Engineer: The target is a nucleoside triphosphate pyrophosphatase from the Parcubacteria group, possibly a single domain of it.

Its sequence is: MNIILGSQSRGRREVLEKMGIRFEVMPSDIDEKTIRHEDPATLTLMLARAKTAALLPRITKPALLICSDQVVVFDGAIREKPENREEALMFLRGYSPSGCVETVTAVVVTNTATGHSEEGVDVARIWFRAIPTDIIVKYIDTGEAYIHGGGFDHEHELLAPFVVRIDGEPESITGLPRNMTKELLARCSDR

The starting 65-residue minibinder is: RRRRRKSMRFSYRLDKEELETLKKVYKQLEKKYKKKGKKKFLEAVEPKLLAVFMAIIARKEEEKQ

Structure prediction before any mutation:
Amino acid sequence: MNIILGSQSRGRREVLEKMGIRFEVMPSDIDEKTIRHEDPATLTLMLARAKTAALLPRITKPALLICSDQVVVFDGAIREKPENREEALMFLRGYSPSGCVETVTAVVVTNTATGHSEEGVDVARIWFRAIPTDIIVKYIDTGEAYIHGGGFDHEHELLAPFVVRIDGEPESITGLPRNMTKELLARCSDR
Amino acid sequence: RRRRRKSMRFSYRLDKEELETLKKVYKQLEKKYKKKGKKKFLEAVEPKLLAVFMAIIARKEEEKQ
Repeated sequence: MNIILGSQSRGRREVLEKMGIRFEVMPSDIDEKTIRHEDPATLTLMLARAKTAALLPRITKPALLICSDQVVVFDGAIREKPENREEALMFLRGYSPSGCVETVTAVVVTNTATGHSEEGVDVARIWFRAIPTDIIVKYIDTGEAYIHGGGFDHEHELLAPFVVRIDGEPESITGLPRNMTKELLARCSDR
Repeated sequence: RRRRRKSMRFSYRLDKEELETLKKVYKQLEKKYKKKGKKKFLEAVEPKLLAVFMAIIARKEEEKQ
């Protein structure tokens, strides 16, 4: 069955590619800032559902539609993509060294032919050792911080040496939980 | 220390009527906002479609108890 990724995220595309899954991209174009909630799991699920609701009426052929959303939780706060250099710097300095940095990721998979849907929320955790200030600045100056929730791509060559531990999957930290997504896809196939 | 283990799963089916409702709502909004530009269309469509979708899901949740 055709697979549609309802996201332009580089990280999510890379996860599906590494899984050997062929897919097409269909961006949802929703205004994510209009959807707010204090609980990270609820927020990501609302956003993933909003993306599904926006795309599902536009899909006319049988497909498995994957929609997803992720936030980072650190120091009691939800951290989305940093909006400016000051915010990116504040985020990355907070991780250096970090306490527990959580990713909360919702995934909604819909079989567009049958309407069968499977949803899940994944929590993964990452820890950083001290990151030198010059490395933080170099990373921000690449522009990479602005396209990731929480301001980091843990696999980037400038940051990867400072990752101490991951609880969960590296793919969850990247933006799409590998094992959960595989299971949701399997449960939606031919159903 | 207490760790958060939030692995929530939910399975449901949008029946034919519910899928058609979403399509009808989308089409009505598309027609209404066709000449008002993409930004205004998206601003109108997102909350309405989400509200309909969430109402459907809420009914599925109640059915499962």

Where is the site?

Analyst: The binder's strand pairs with the target strand spanning S117 to V121. Its first helix lies against target L56, P57 and R58, and its second covers target R49 to A53 and the loop around target I30. Every structure and outcome here is a computed prediction, and none is a laboratory measurement.

Engineer: The first trial is K23->F + E46->V. In the binder's helices, K23 rests on target P57, while E46 touches target I30 and hydrogen-bonds to the target D31 backbone. What happens?

Analyst: The pair is predicted to destabilize the complex greatly. F23 keeps its contact and V46 meets target I30 and I35, but the hydrogen bond disappears, as does packing by binder L19 and L49 on target L56 and P57. Either mutation could be responsible.

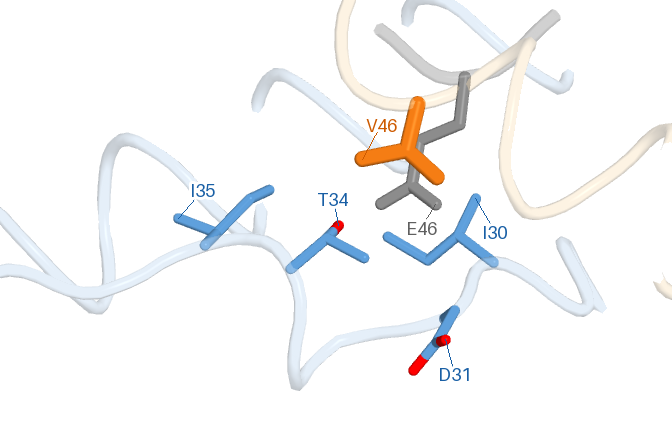
E46->V beside target I30, D31 and I35, with the old side chain gray, the new one orange and target residues blue. Only one of the repeated predictions is pictured each time, with dashes for its possible hydrogen bonds; the text follows the consensus of the predictions, so the two can differ.

Engineer: What about R13->I + K23->R + F53->Y? Strand residue R13 contacts target T114, H116 and R191, K23 touches target P57, and second-helix F53 covers target R49, T52 and A53.

Analyst: This is superior by the score and becomes the running best. I13 makes little contact, Y53 keeps the same partners, and R23 adds a hydrogen bond to the target I59 backbone. That bond may help, though no mutation is isolated.

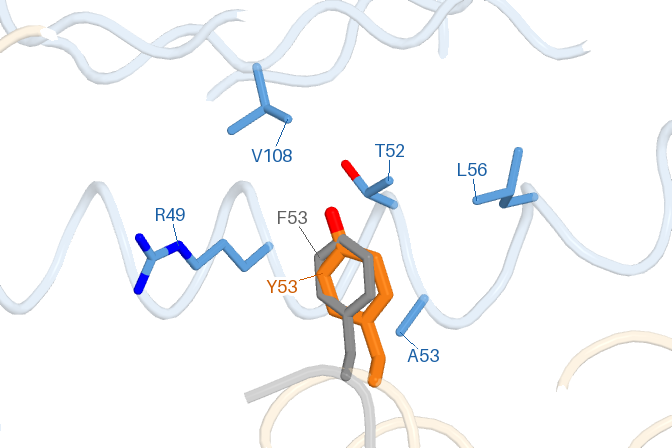
F53->Y among target R49, T52 and A53.

Engineer: And E46->K + I57->M, in the second helix? E46 now hydrogen-bonds to the target I30 backbone, and I57 grazes target R49.

Analyst: It is far inferior by the score. K46 bonds to the backbone of target S28 and D29, M57 remains marginal, and binder K38 loses its salt bridge to target D29. These contacts don't explain so large a drop.

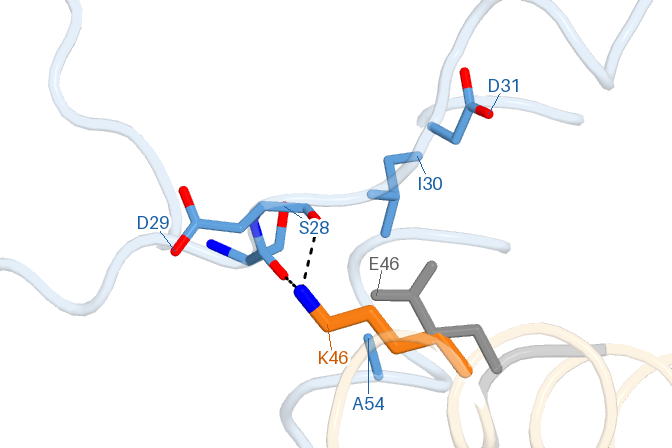
E46->K near target S28, D29 and I30.

Engineer: How does L19->T + I57->W fare? First-helix L19 leans on target L56, and I57 skims target R49.

Analyst: By the score it is far inferior, and no reliable binding arrangement emerges. Threonine may offer too little hydrophobic surface, or tryptophan too much bulk.

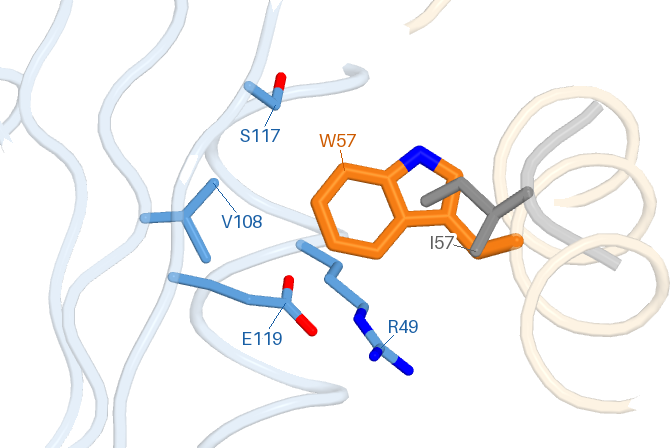
I57->W with target R49, V108, S117 and E119.

Engineer: Consider F10->S + L50->A + Y53->E. F10 pairs with and lies against target E119, L50 touches target A50, and Y53 covers target R49, T52 and A53.

Analyst: These are predicted to destabilize the complex severely. The binder sits differently, S10 loses the pairing, and neither binder A50 nor E53 holds a contact. Stripping so much nonpolar surface probably undermines the fit.

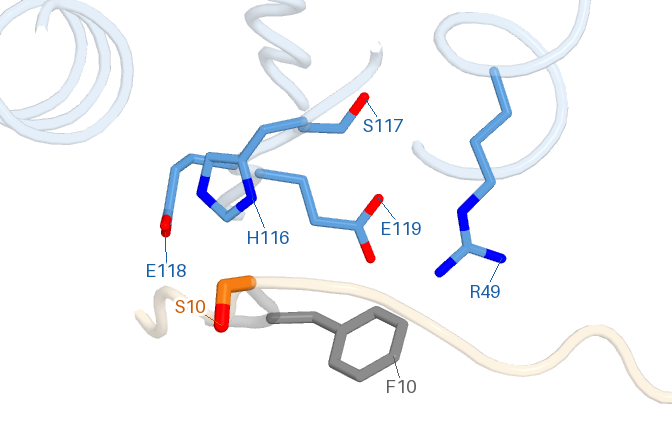
F10->S near target S117, E118 and E119.

Engineer: What of R9->A + Y26->F + E61->K? R9 touches target M180 and forms a salt bridge with target E183. Y26 rests on target P57 and R58, and E61 bridges to target R49.

Analyst: The result is inferior by the score. F26 preserves the packing, but both salt bridges vanish and K61 puts a positive charge near target R49. Poorer charge matching is the likely cause.

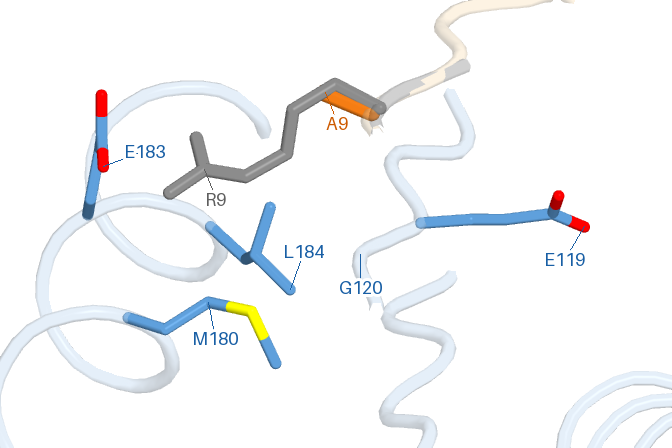
R9->A with target E119, M180 and E183.

Engineer: Take L19->F + I57->V, where L19 contacts target L56 and I57 just reaches target R49.

Analyst: That is predicted to destabilize the complex. V57 stays peripheral, while F19 adds target T112 and G115. The extra contacts leave the decline unexplained, although a rigid ring may fit less comfortably.

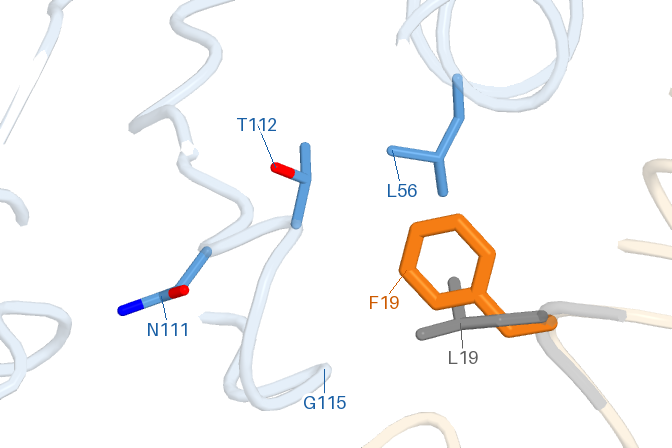
L19->F beside target L56, T112 and G115.

Engineer: And Y12->R + Y53->S? Strand residue Y12 pairs with target S117 and hydrogen-bonds to target E119. Y53 lies across target R49, T52 and A53.

Analyst: This trial is far inferior by the score, with no dependable placement of the binder. One or both aromatic rings probably help seat it.

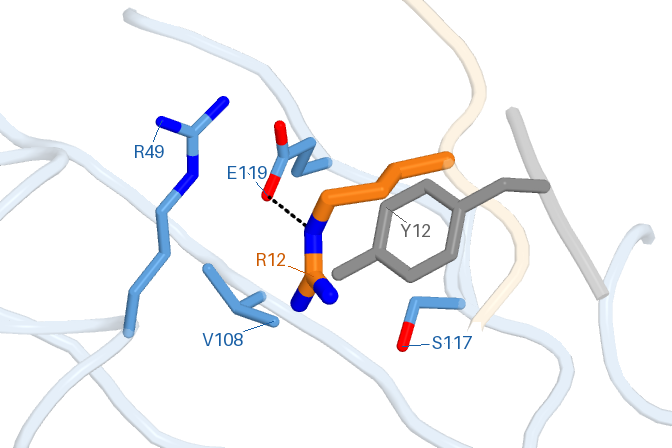
Y12->R with target R49, S117 and E119.

Engineer: How about F10->E + L19->F? F10 pairs with target E119, and L19 sits against target L56.

Analyst: Together they are predicted to destabilize the complex strongly. The pairing survives and F19 again adds contacts, but binder E61 loses its bridge to target R49. Placing E10 against target E119 plausibly causes repulsion.

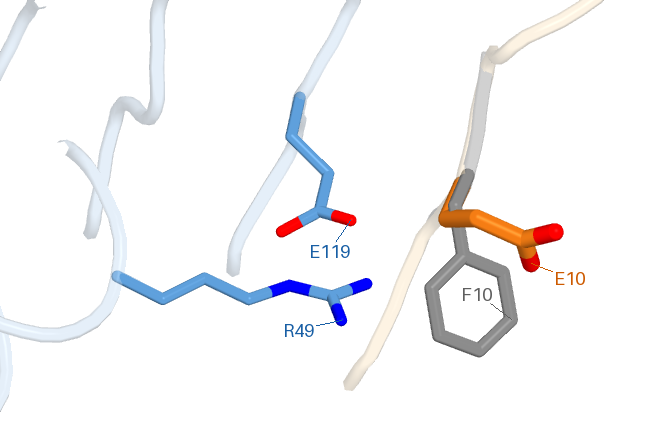
F10->E near target R49 and E119.

Engineer: Next is S11->N + L49->V + I57->E. S11 hydrogen-bonds to target E118, L49 touches target P57, and I57 brushes target R49.

Analyst: It is far inferior by the score, and the binder's position becomes uncertain. Reduced hydrophobic surface on the second helix may matter, but the effects can't be separated.

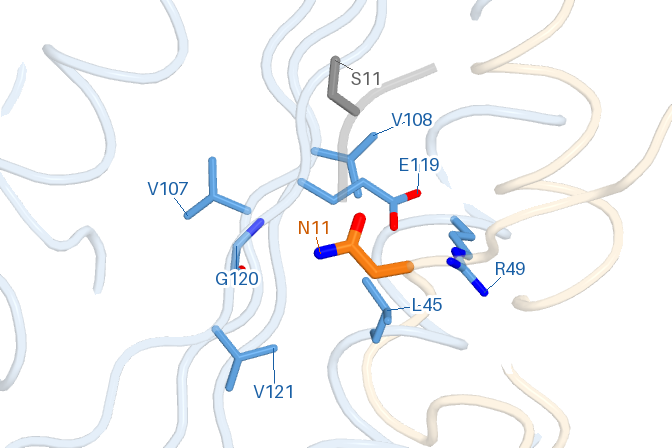
S11->N, overlaid on the earlier design's pose, with target E119, G120 and V121.

Engineer: What does I13->Y + I57->V do? I13 lightly touches target T114 to H116, as I57 does target R49.

Analyst: The score is essentially unchanged, so neither is kept. Y13 gains packing and a hydrogen bond with target H116, while V57 remains marginal. These positions seem to tolerate some variation.

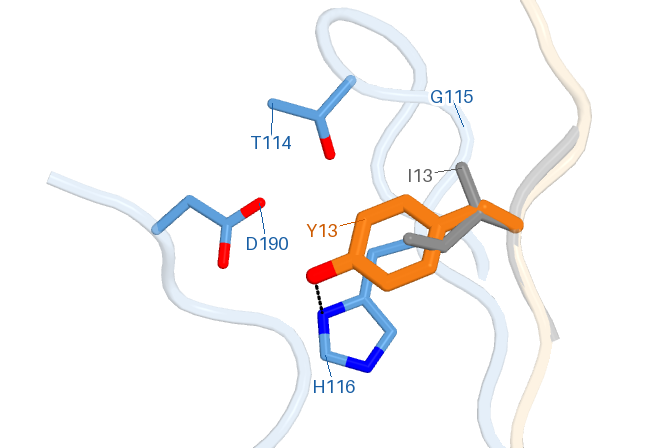
I13->Y beside target T114, G115 and H116.

Engineer: And R2->P + R4->M + L19->M? In the binder's opening loop, R2 has no lasting partner and R4 lies near the like-charged target R125. L19 contacts target L56.

Analyst: It is about level by the score and isn't carried forward. P2 and M4 hold no contacts, while M19 keeps target L56 and adds target T112. Flexible methionine appears to be an adequate substitute for leucine.

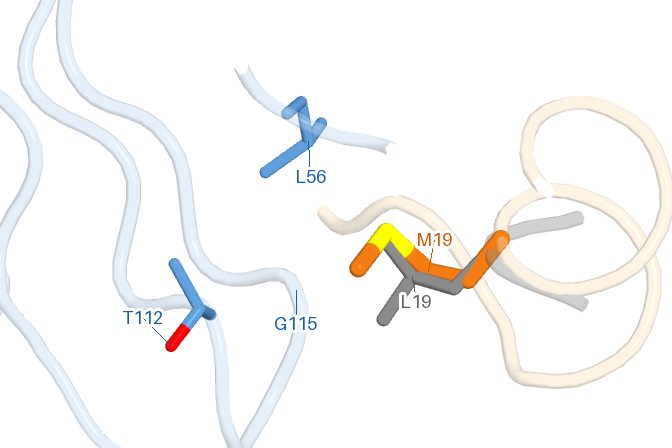
L19->M near target L56, T112 and G115.

Engineer: Consider L14->Q + L50->F. Just past the strand, L14 rests on target G115 and shares a backbone hydrogen bond with it. L50 touches target A50.

Analyst: This is far inferior by the score and yields no trustworthy pose. A polar residue at position 14 might loosen the strand's end, but there are no contacts to confirm that.

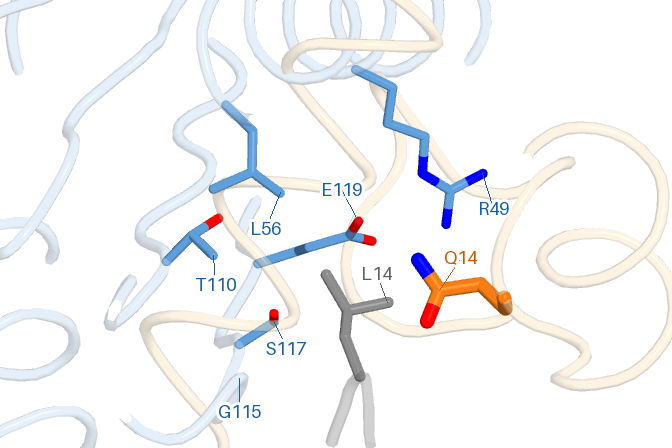
L14->Q, overlaid on the earlier design's pose, with target L56, T110 and G115.

Engineer: What about E46->K + L50->F? E46 touches target I30 and bonds to its backbone, and L50 meets target A50.

Analyst: The pair is predicted to stabilize the complex and joins the running best. K46 bonds to the backbone of target S28 and D29, and F50 spreads across target I35, M46, R49 and A50. The broader packing and new bonds may outweigh the lost bridge from binder K38 to target D29. Each mutation also appears in a far inferior design, which suggests that its partner there, I57->M or L14->Q, is harmful, or that these two depend on each other.

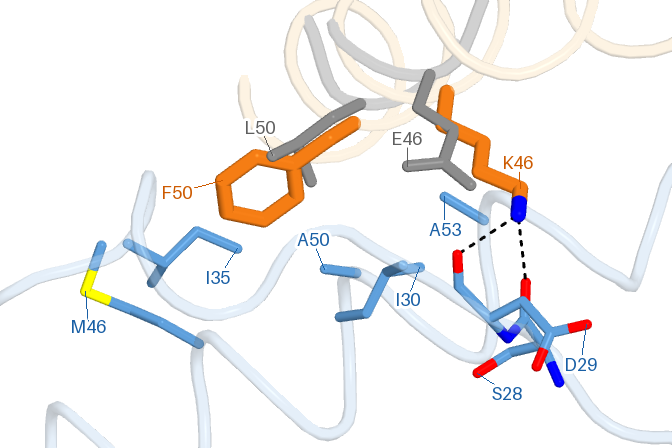
E46->K + L50->F with target S28, D29, I35, M46 and A50.

Engineer: From there, how does Y12->H + R23->K + Y26->Q fare? Y12 engages target S117 and E119, R23 target P57 and I59, and Y26 target P57 and R58.

Analyst: It is predicted to destabilize the complex greatly. H12 retains its contacts, but K23 lacks the bond to target I59 and Q26 misses target R58. A weaker hold by the first helix may contribute, despite new contacts from the opening loop.

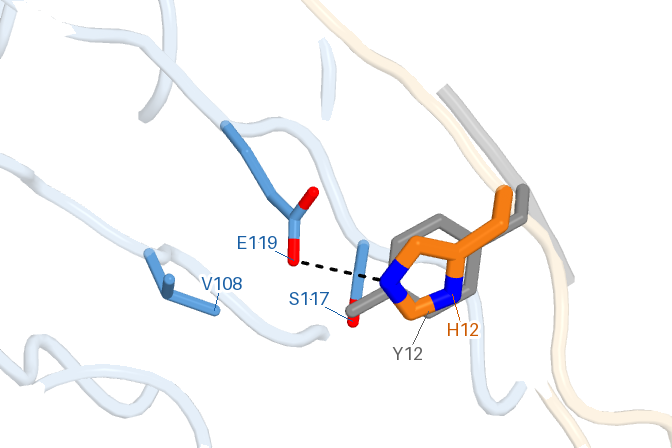
Y12->H beside target V108, S117 and E119.

Engineer: And R9->V + F50->D? R9 engages target M180 and E183, and F50 covers target I35, M46, R49 and A50.

Analyst: By the score, that is far inferior. V9 loses the salt bridge, and D50 reaches only target A50. A small charged group probably suits this largely nonpolar patch poorly, though both mutations may contribute.

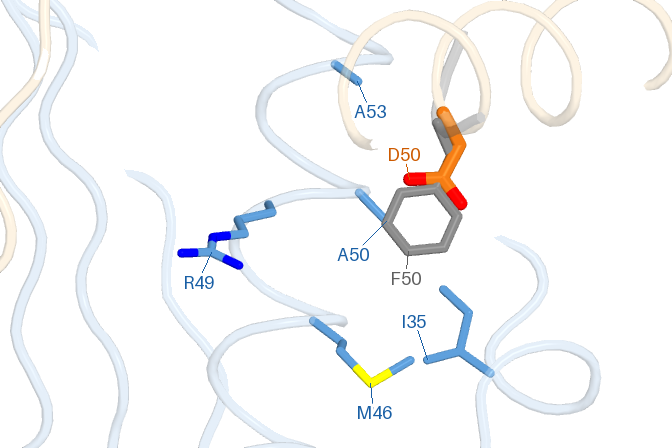
F50->D among target I35, M46, R49 and A50.

Engineer: Take S7->E + S11->N. Loop residue S7 grazes target V121, and S11 hydrogen-bonds to target E118.

Analyst: Predicted stability is about the same, and the running best stands. E7 approaches the acidic target D122 and E183, and N11 trades the hydrogen bond for packing. That bond seems dispensable.

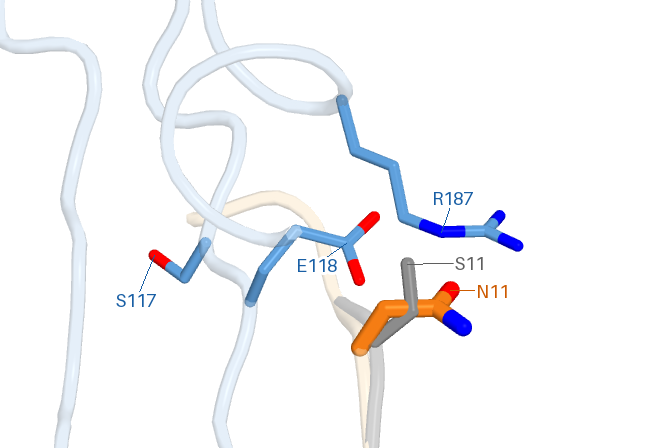
S11->N near target S117, E118 and R187.

Engineer: What about R4->V + I57->V? R4 now only brushes target V123 and R125, and I57 skims target R49.

Analyst: It is comparable by the score and isn't adopted. V4 settles against target R125, while V57 still makes little contact. The added loop packing appears to count for little.

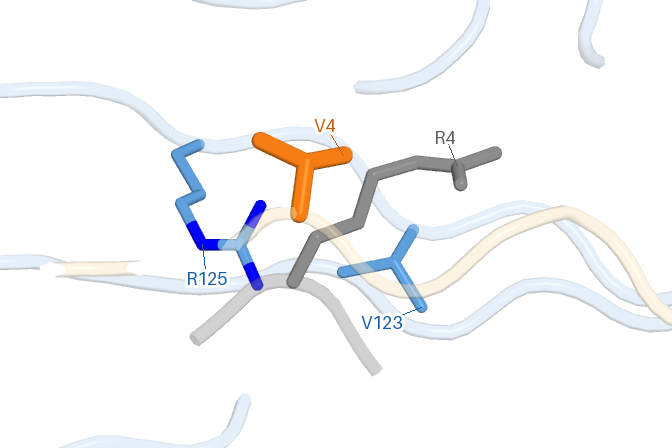
R4->V beside target V123 and R125.

Engineer: Which design is best overall?

Analyst: The one carrying R13->I + K23->R + E46->K + L50->F + F53->Y. It is superior to the start by the score, and its interface is confidently predicted.

Its sequence is: RRRRRKSMRFSYILDKEELETLRKVYKQLEKKYKKKGKKKFLEAVKPKLFAVYMAIIARKEEEKQ

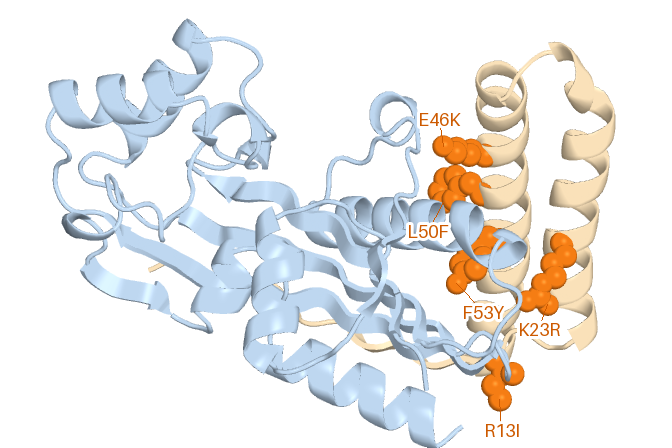
The whole final complex, with the target pale blue, the binder pale orange and side chains that differ from the start as orange spheres.

Engineer: What does this target want from a binder?

Analyst: The predictions favor backbone pairing from binder M8, F10, Y12 and L14 to target V121, E119, S117 and G115. They favor aromatic rings at binder positions 50 and 53, over the helix around target R49, and at 26, over target P57 and R58. Leucine or methionine suits position 19, and isoleucine or valine suits 57. Binder R23 and K46 offer long side chains that hydrogen-bond to target backbone, while binder R9 and E61 complement the charges of target E183 and R49.

Because the mutations come in groups, the cautions are inferences. The predictions disfavor small or charged replacements for the interface aromatics, like charges facing target E119 or R49, polar residues at binder 14 or 19, phenylalanine at 19, and longer or charged side chains at 57. The opening loop and binder positions 11 and 13 appear the most forgiving.